# A minibinder against a Marispirochaeta prolyl isomerase

This site on a peptidyl-prolyl cis-trans isomerase from Marispirochaeta posed a problem of mixed chemistry. An aromatic hollow lay beside exposed strands, with acidic side chains scattered around both, so a binder had to cover greasy surface without stranding charges or backbone polar groups away from water. All structures and binding effects described here were computed, and however reasonable they seem, none was measured.

Target sequence: MKIAQDTVVFIDYILNDGDGNLLEKSDREENFAYLHGYGQLPTKLEEALEGKEAGARVQVSLSPEEGFGDRDEKQIISVPRDRFPEDEEIVNGLQVEAETDHGHQVFTIIDIQDNTVTLDGNHPYAGVDLDFDVTVAQVRAATEEELDHGHVHTGDHHH

Starting binder, 76 residues: MPTIESLKKRLSILLEVSELNNEFGYRRVFLKILRRLKEKYKGSGFEDIIDEIYELKKKGNIFSKEVRELIEKIIQ

Predicted complex (target, then binder):
């Protein structure tokens, strides 16, 4: 089956930054799955995968504008240290979920002072050049449920 | 010991954020957060539910009614 609108695509990938440093990769025993045609991947990557079949390999480079955007300094906020429970160990680089006046968001802790913690709400890859190396593992038609929900369901609920 | 109410709140926030941010860069972040929640709530009896959410999220861009139902079981 070829990758097209309303297909579920399972990929193996390696993602590096523009300097060749590893950012992330798929697990050896688990593929990353997405629903094709809905913007769940960066547009340039999704376009490169269109019409490919299982076994195909694509390599795609993205600028920040083609990827996850530039860094936005307005996403950096400071909160009182007491917003974090004393029994929770926090360190620079830790990701936390939080509710803000603007909704729910994931932050990275970037500075810890006596009474103040500085949080970075930018996408983890904001401002980063991205090099994708992708192998297509499997392609199947999406189910009606997957299309209705806009998310992939891997089917087996064995536990 | 952290409370059941606090675990539900954190998982509900994580669910909402995950539905809004289901892109590269966030999958591994959410898995790391889930591992940390499991450690913080060790001994609570909810480790298996957190593990099931982890395995569902680990399979890619998946967030579903099943995850919401698992979170509801934590309440009572």
């Amino acid at each position: 089956m070829k990758i097209a609108q309303d297909t579920v695509v399972f990929i193996d990938y390696i993602l590096n930054d523009g300097d060749g440093n590893l950012l992330e990769k798929s697990d050896r025993e688990e593929n990353f799955a997405y629903l094709h045609g809905y913007g769940q991947l960066p547009t340039k990557l999704e376009e490169a995968l269109e019409g490919k079949e299982a076994g195909a390999r694509v390599q795609v480079s993205l600028s920040p504008e083609e990827g996850f955007g530039d860094r936005d300094e307005k996403q950096i906020i400071s909160v009182p240290r007491d917003r974090f429970p004393e029994d929770e160990e926090i360190v620079n680089g830790l990701q936390v979920e939080a509710e803000t006046d603007h909704g729910h968001q994931v932050f990275t802790i970037i500075d810890i002072q006596d009474n103040t913690v500085t949080l970075d709400g930018n996408h983890p890859y904001a401002g980063v050049d991205l090099d994708f190396d992708v192998t297509v593992a499997q392609v199947r038609a999406a189910t009606e449920e997957e299309l209705d929900h806009g998310h992939v369901h891997t089917g087996d609920h064995h536990h | 010991m952290p409370t059941i109410e606090s675990l539900k709140k954190r998982l509900s926030i994580l669910l909402e954020v995950s539905e809004l941010n289901n892109e590269f860069g966030y999958r591994r972040v959410f898995l790391k957060i889930l591992r940390r929640l499991k450690e913080k709530y060790k001994g609570s009896g909810f480790e298996d539910i957190i593990d099931e959410i982890y395995e569902l999220k680990k399979k890619g861009n998946i967030f579903s009614k099943e995850v919401r139902e698992l979170i509801e079981k934590i309440i009572q």

In the starting model, the binder's helices 1 and 2 lay against the target strands bearing Q95 and V106, and the loop between them put binder F24 into the hollow. Each mutant was compared with the parent, the best design up to that point.

## The strand-facing helices and helix 4

The first mutant, I13→V/L70→Y, was a better predicted binder and became the parent. In helix 1, I13 had rested on target E97, A98 and H104. With valine, the pose shifted and this position lay over target Q95, V96 and E97, while binder R10 gained a hydrogen bond to the Q95 backbone. Position 70, in helix 4, made no lasting contact either way. The smaller side chain may have let helix 1 reseat, though the edits were not tested apart.

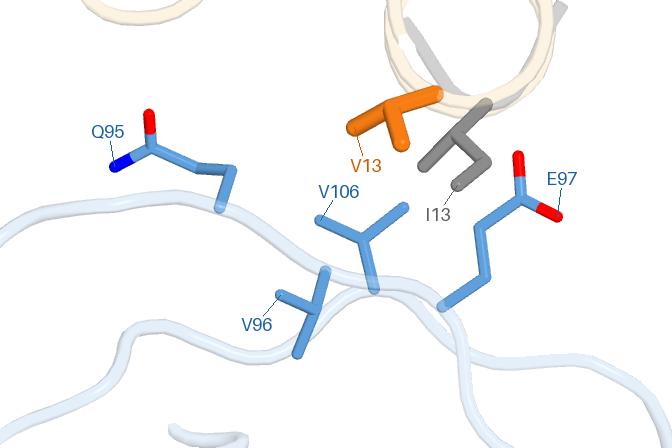
I13→V near target Q95, V96, E97 and V106, with the old binder laid onto the new pose; the old side chain is gray, the new one orange and target residues blue. Only one of the repeated predictions is pictured each time, with dashes for its possible hydrogen bonds; the text follows the consensus of the predictions, so the two can differ.

With R10→Q/E23→R/Y26→W, computed binding went up, and all three edits were carried forward. Glutamine kept the bond to the target's Q95 backbone. Loop position 23 traded contact with target F32 for a hydrogen bond to the A33 backbone. In helix 2, tryptophan retained tyrosine's contacts with target H123 and P124 and also reached V106. Its broader ring plausibly covered more nonpolar surface, but the credit belonged to the set.

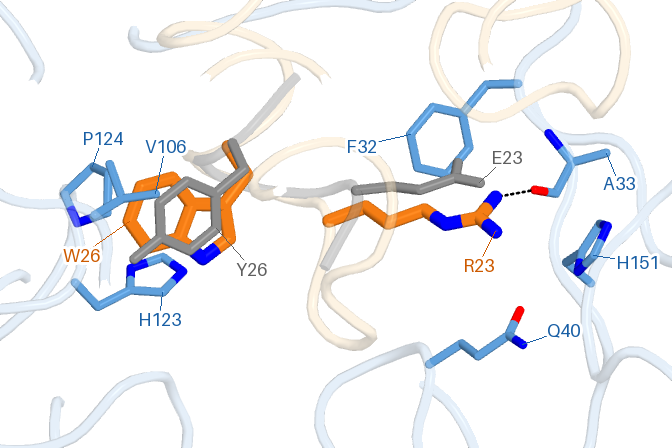
Y26→W and E23→R, with target F32, A33, V106, H123 and P124.

K65→A left computed binding essentially unchanged, so the parent stayed. This helix 4 lysine had only grazed target D156, and alanine made no lasting contact. Such a fleeting approach between opposite charges seemed to be worth little.

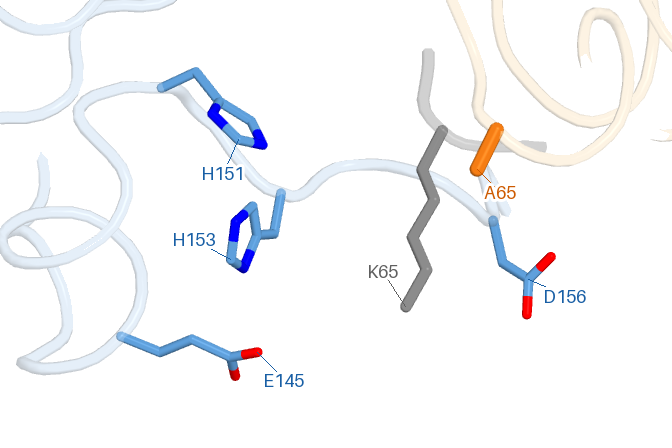
K65→A, with target H151, H153 and D156.

## Around target Q95 and F68

R28→Y/V29→L, both in helix 2, gave a much poorer predicted binder and was dropped. Tyrosine lay against target E24 in place of arginine's hydrogen bond to the L23 backbone. V29 had touched both target Q95 and P124, whereas leucine touched only Q95. Binder Q10 and K32 also lost their bonds to the target backbone, suggesting that the disturbance spread along the strand.

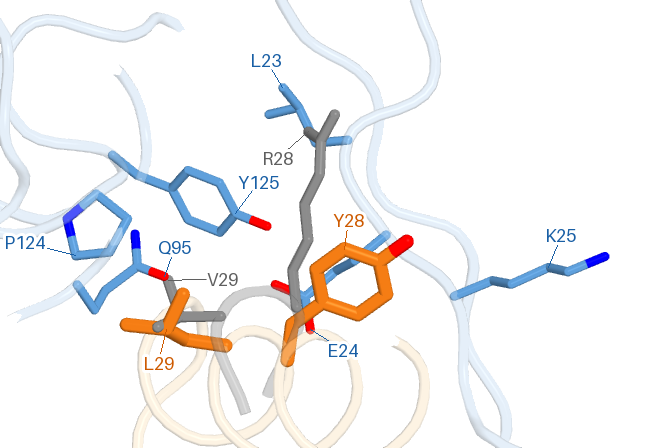
R28→Y and V29→L, with target L23, E24, Q95 and P124.

By the model, V29→F/K57→A/R68→Q was far less likely to bind. It could not be placed reliably on the target, so its contacts were unknown. In the parent, K57 in helix 3 had only brushed target E29 and E30, and R68 in helix 4 had no regular partner. A phenyl ring crowding valine's space between target Q95 and P124 was therefore the likeliest cause, though unproven.

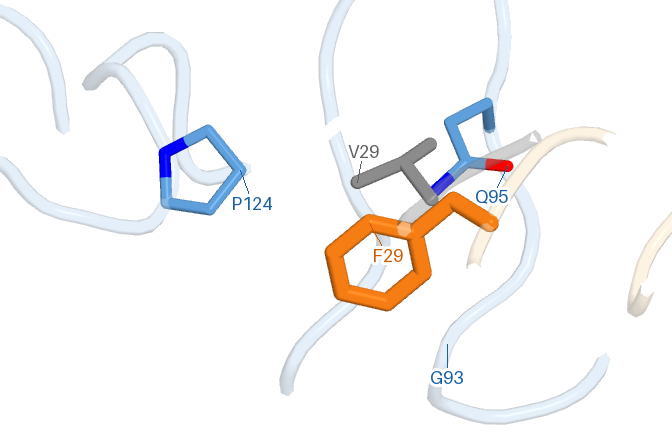
V29→F, with target G93, Q95 and P124.

Computed binding went down for S12→R/N22→F/S64→T, and the parent was kept. Serine in helix 1 had hydrogen-bonded to target E97, but arginine scarcely reached it despite the opposite charge. Loop position 22 touched target F68 both before and after, and position 64 stayed clear of the target. The lost serine bond may have cost more than the new ring returned.

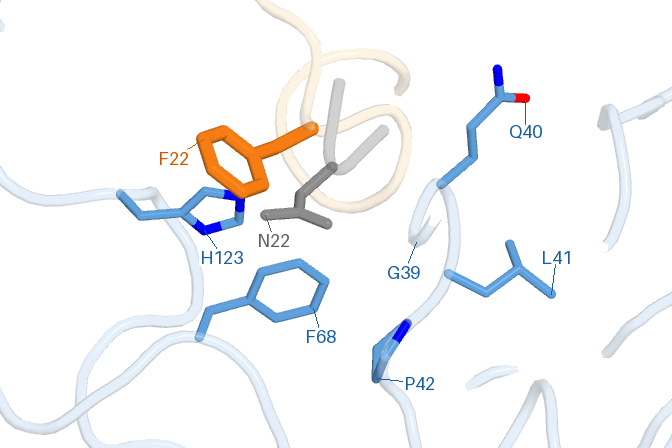
N22→F, with target P42, F68 and H123.

The single edit Q10→Y sent computed binding sharply down. Glutamine's hydrogen bond to the target's Q95 backbone disappeared, and tyrosine made only glancing contact with target E88. With no other edit involved, this was direct evidence that position 10 mattered. A flexible donor could apparently reach the strand where a rigid ring could not.

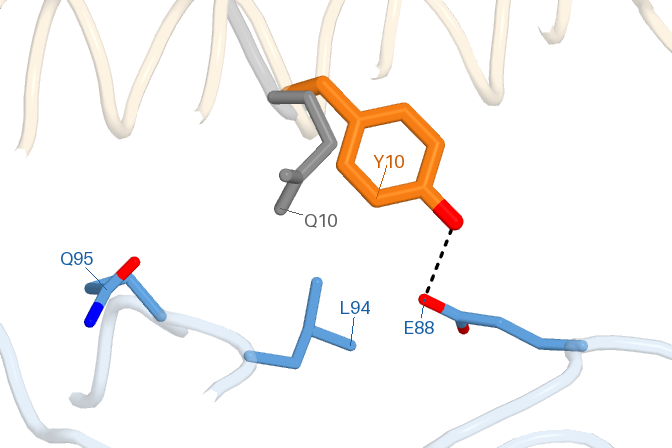
Q10→Y, with target E88, L94 and Q95.

## The loops and neighbouring helices

N21→P was about as likely to bind as the parent, by the model, and was not kept. Neither residue held on to the target, and the loop seemed to tolerate proline's restricted backbone. A salt bridge appeared between binder K57 and target D27 without evident benefit.

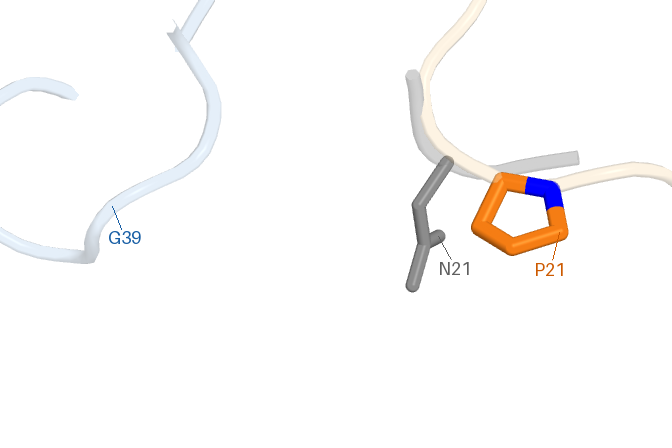
N21→P, with target G39.

K9→L/R23→M/V29→A made a poorer predicted binder. Leucine in helix 1 gave up lysine's salt bridge to target E88. Methionine lay on target F32 and Q40 but lost the bond to the A33 backbone, and alanine kept target Q95 without reaching P124. Binder Q10 lost its backbone bond too. New packing elsewhere apparently failed to repay these losses.

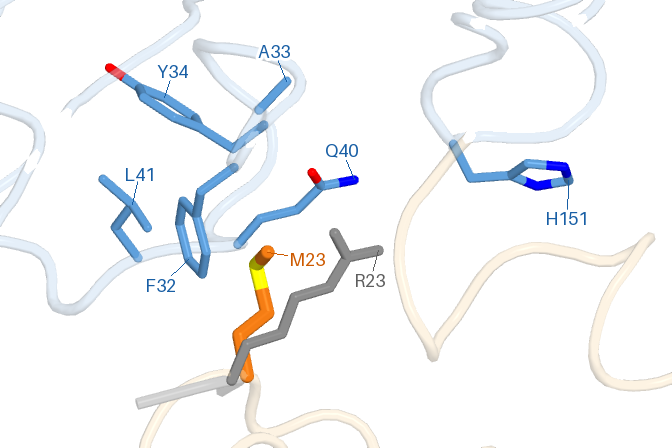
R23→M, with target F32, A33 and Q40.

For N61→K/E66→I, computed binding fell steeply, and the model found no dependable arrangement of the complex. Loop residue N61 had lain against target E30, while E66 in helix 4 had sat near the like-charged target D156. On charge alone both edits looked helpful, so the old contacts did not explain the result.

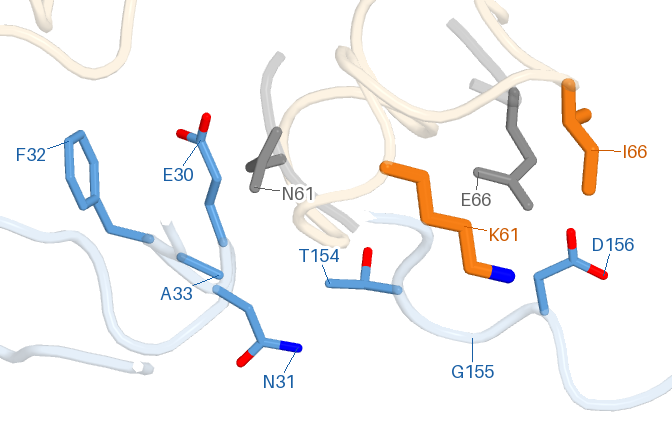
N61→K and E66→I, with the mutant laid onto the parent's pose near target E30, N31 and D156.

The helix 2 mutant W26→Y/K32→E was less likely to bind, by the model. Tyrosine still met target H123 and P124 but no longer V106. Glutamate lost lysine's hydrogen bond to the target's G93 backbone and added negative charge facing an acidic protein. Either edit could have been responsible, and neither was kept.

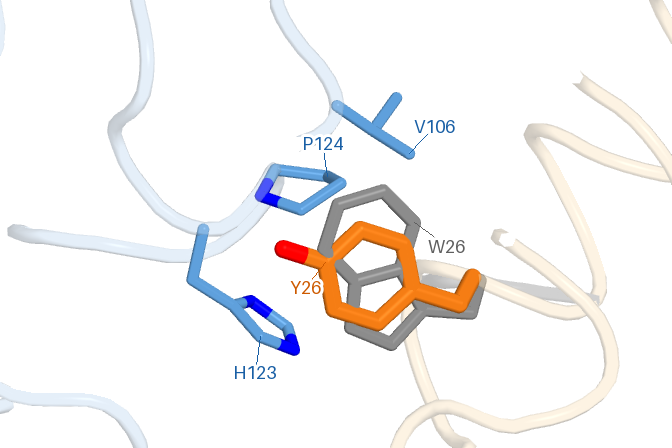
W26→Y, with target V106, H123 and P124.

## Helix 1 and the loop that follows it

E16→V raised computed binding and gave the next parent. Glutamate had touched target V106 while sitting close to the like-charged E97. Valine packed against target E97, H104 and V106, so this lone edit probably both relieved repulsion and improved nonpolar contact. Binder K32 lost its bond to target G93 here as well, suggesting that this bond was dispensable.

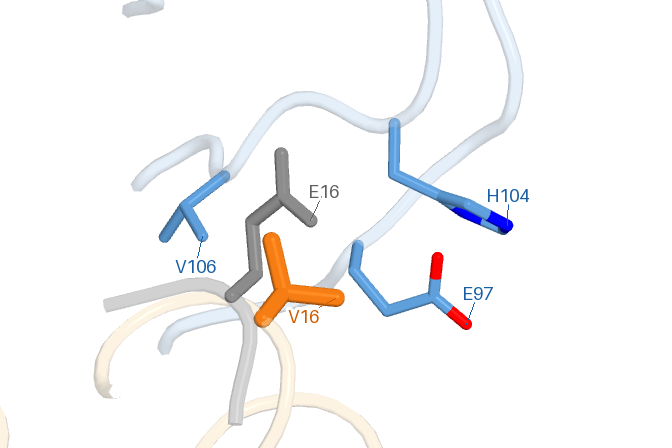
E16→V, with target E97, H104 and V106.

K9→R/V17→I was a better predicted binder, and both edits were carried forward. Arginine preserved the salt bridge to target E88 and also lay against P85 and E88, as its longer side chain and flat guanidinium group allow. Position 17 skimmed target V106 both before and after. The contacts pointed to arginine, although no mutant isolated it.

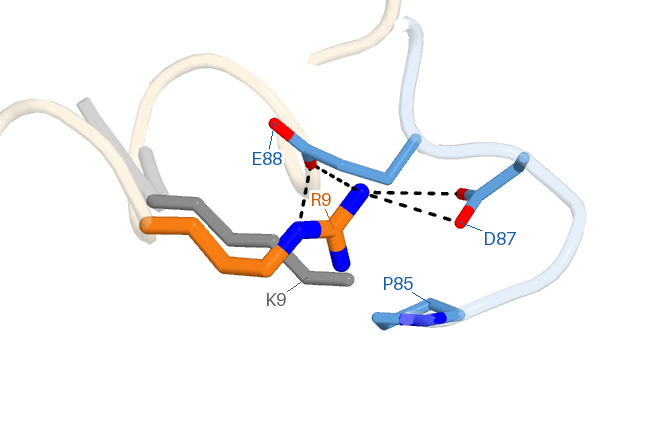
K9→R, with target P85, D87 and E88.

The mutant I17→L/G25→Y/K59→A was much less likely to bind, by the model. Leucine settled on target V106, and alanine in helix 3 removed only faint contacts with the target's tail. Tyrosine replaced the loop glycine's backbone bond to target E24 with contacts at P42, G67, F68 and H123. The pose shifted, binder F24 lost target P42 and H123, and binder W26 lost V106. The new ring seemed to compete with F24 for the hollow.

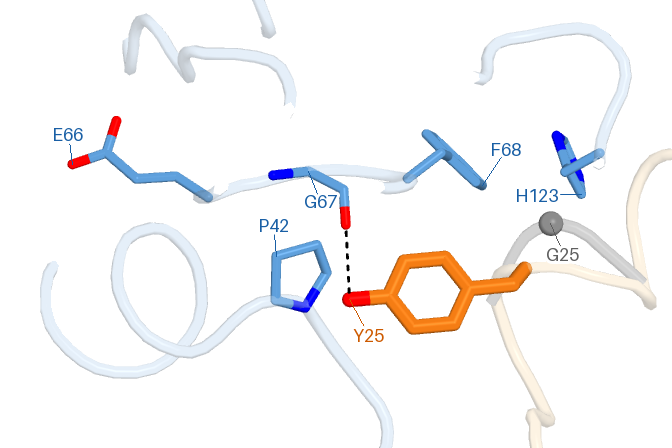
G25→Y near target P42, G67, F68 and H123, with the old binder laid onto the new pose.

Computed binding dropped with Q10→E/V16→I/N22→E, leaving the parent in place. Isoleucine kept the same partners as valine, and E22 added a hydrogen bond to target H123. E10, however, could not donate a bond to the target's Q95 backbone and brought a negative charge near target E88, which offered the clearest explanation.

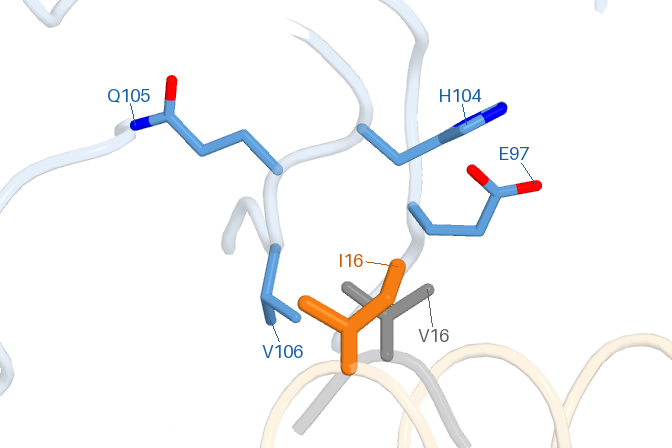
V16→I, with target E97, H104 and V106.

## From the E88 edge to the E30 loop

R9→K/Q10→D/G25→A proved a far poorer predicted binder. Lysine kept the salt bridge to target E88 but lost arginine's packing, and aspartate made no lasting contact. Alanine preserved the backbone bond to target E24 and touched P124 and Y125, but binder V29 and R28 lost those same partners. Even a methyl group may have displaced helix 2, though the edits at 9 and 10 could also account for the fall.

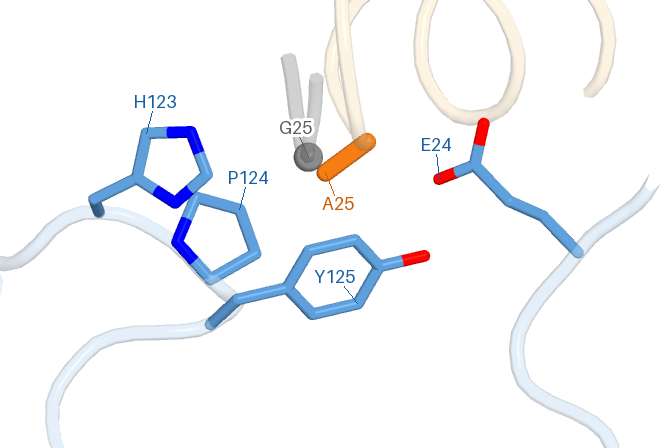
G25→A, with target E24, H123, P124 and Y125.

With K57→Y, computed binding held roughly level, and the edit was not adopted. The helix 3 lysine's salt bridge to target D27 gave way to packing and a hydrogen bond with target E30. This edge of the interface seemed to accept either polar arrangement.

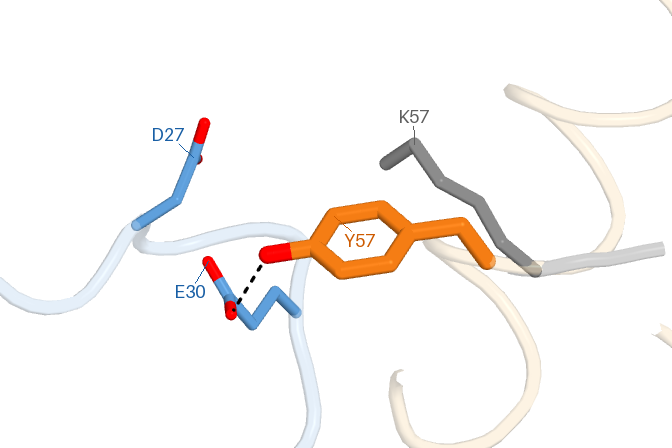
K57→Y, with target D27 and E30.

W26→F/I33→W lowered computed binding greatly. Phenylalanine kept tryptophan's partners, target V106, H123 and P124. Further along helix 2, the new tryptophan lay on target L94 instead of Q95, and binder Q10 lost its bond to the Q95 backbone. Excess bulk at 33 was a plausible cause, but the smaller ring at 26 could not be excluded.

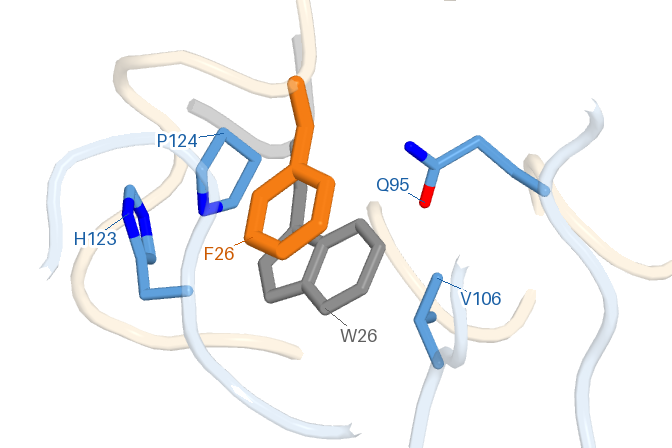
W26→F, with target Q95, V106, H123 and P124.

## The complete interface

The best design carried K9→R/R10→Q/I13→V/E16→V/V17→I/E23→R/Y26→W/L70→Y. It was a far better predicted binder than the start, with a confidently modelled interface.

Final binder: MPTIESLKRQLSVLLVISELNNRFGWRRVFLKILRRLKEKYKGSGFEDIIDEIYELKKKGNIFSKEVREYIEKIIQ

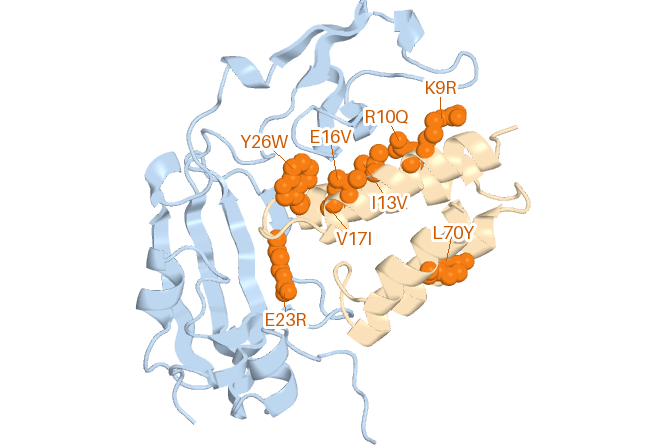
The whole final complex, with the target pale blue, the binder pale orange and side chains that differ from the start as orange spheres.

The predictions favored an aromatic centre, with binder F24 among target Y13, F32, L41, P42, F68 and F132, and binder W26 across V106, H123 and P124. F24 was never edited, so its role rested on contacts alone, as did that of binder R27, which paired with target E30. Glycine between the two rings was preferred to either replacement tried.

Along the strands, the model favored compact nonpolar side chains at binder positions 13, 16, 29 and 33, valine at the first three and isoleucine at the last. It also favored a flexible donor such as glutamine at 10 for the target's Q95 backbone, and arginine at 9 for target E88. Binder positions 21, 57 and 65 tolerated the edits tried.

The predictions argued against tyrosine at binder position 10 and acids at 10 or 16, beside the target's own carboxylates. Less certainly, since these edits came in combination, they disfavored added bulk at 25, 29 or 33 and the paired edits at 61 and 66.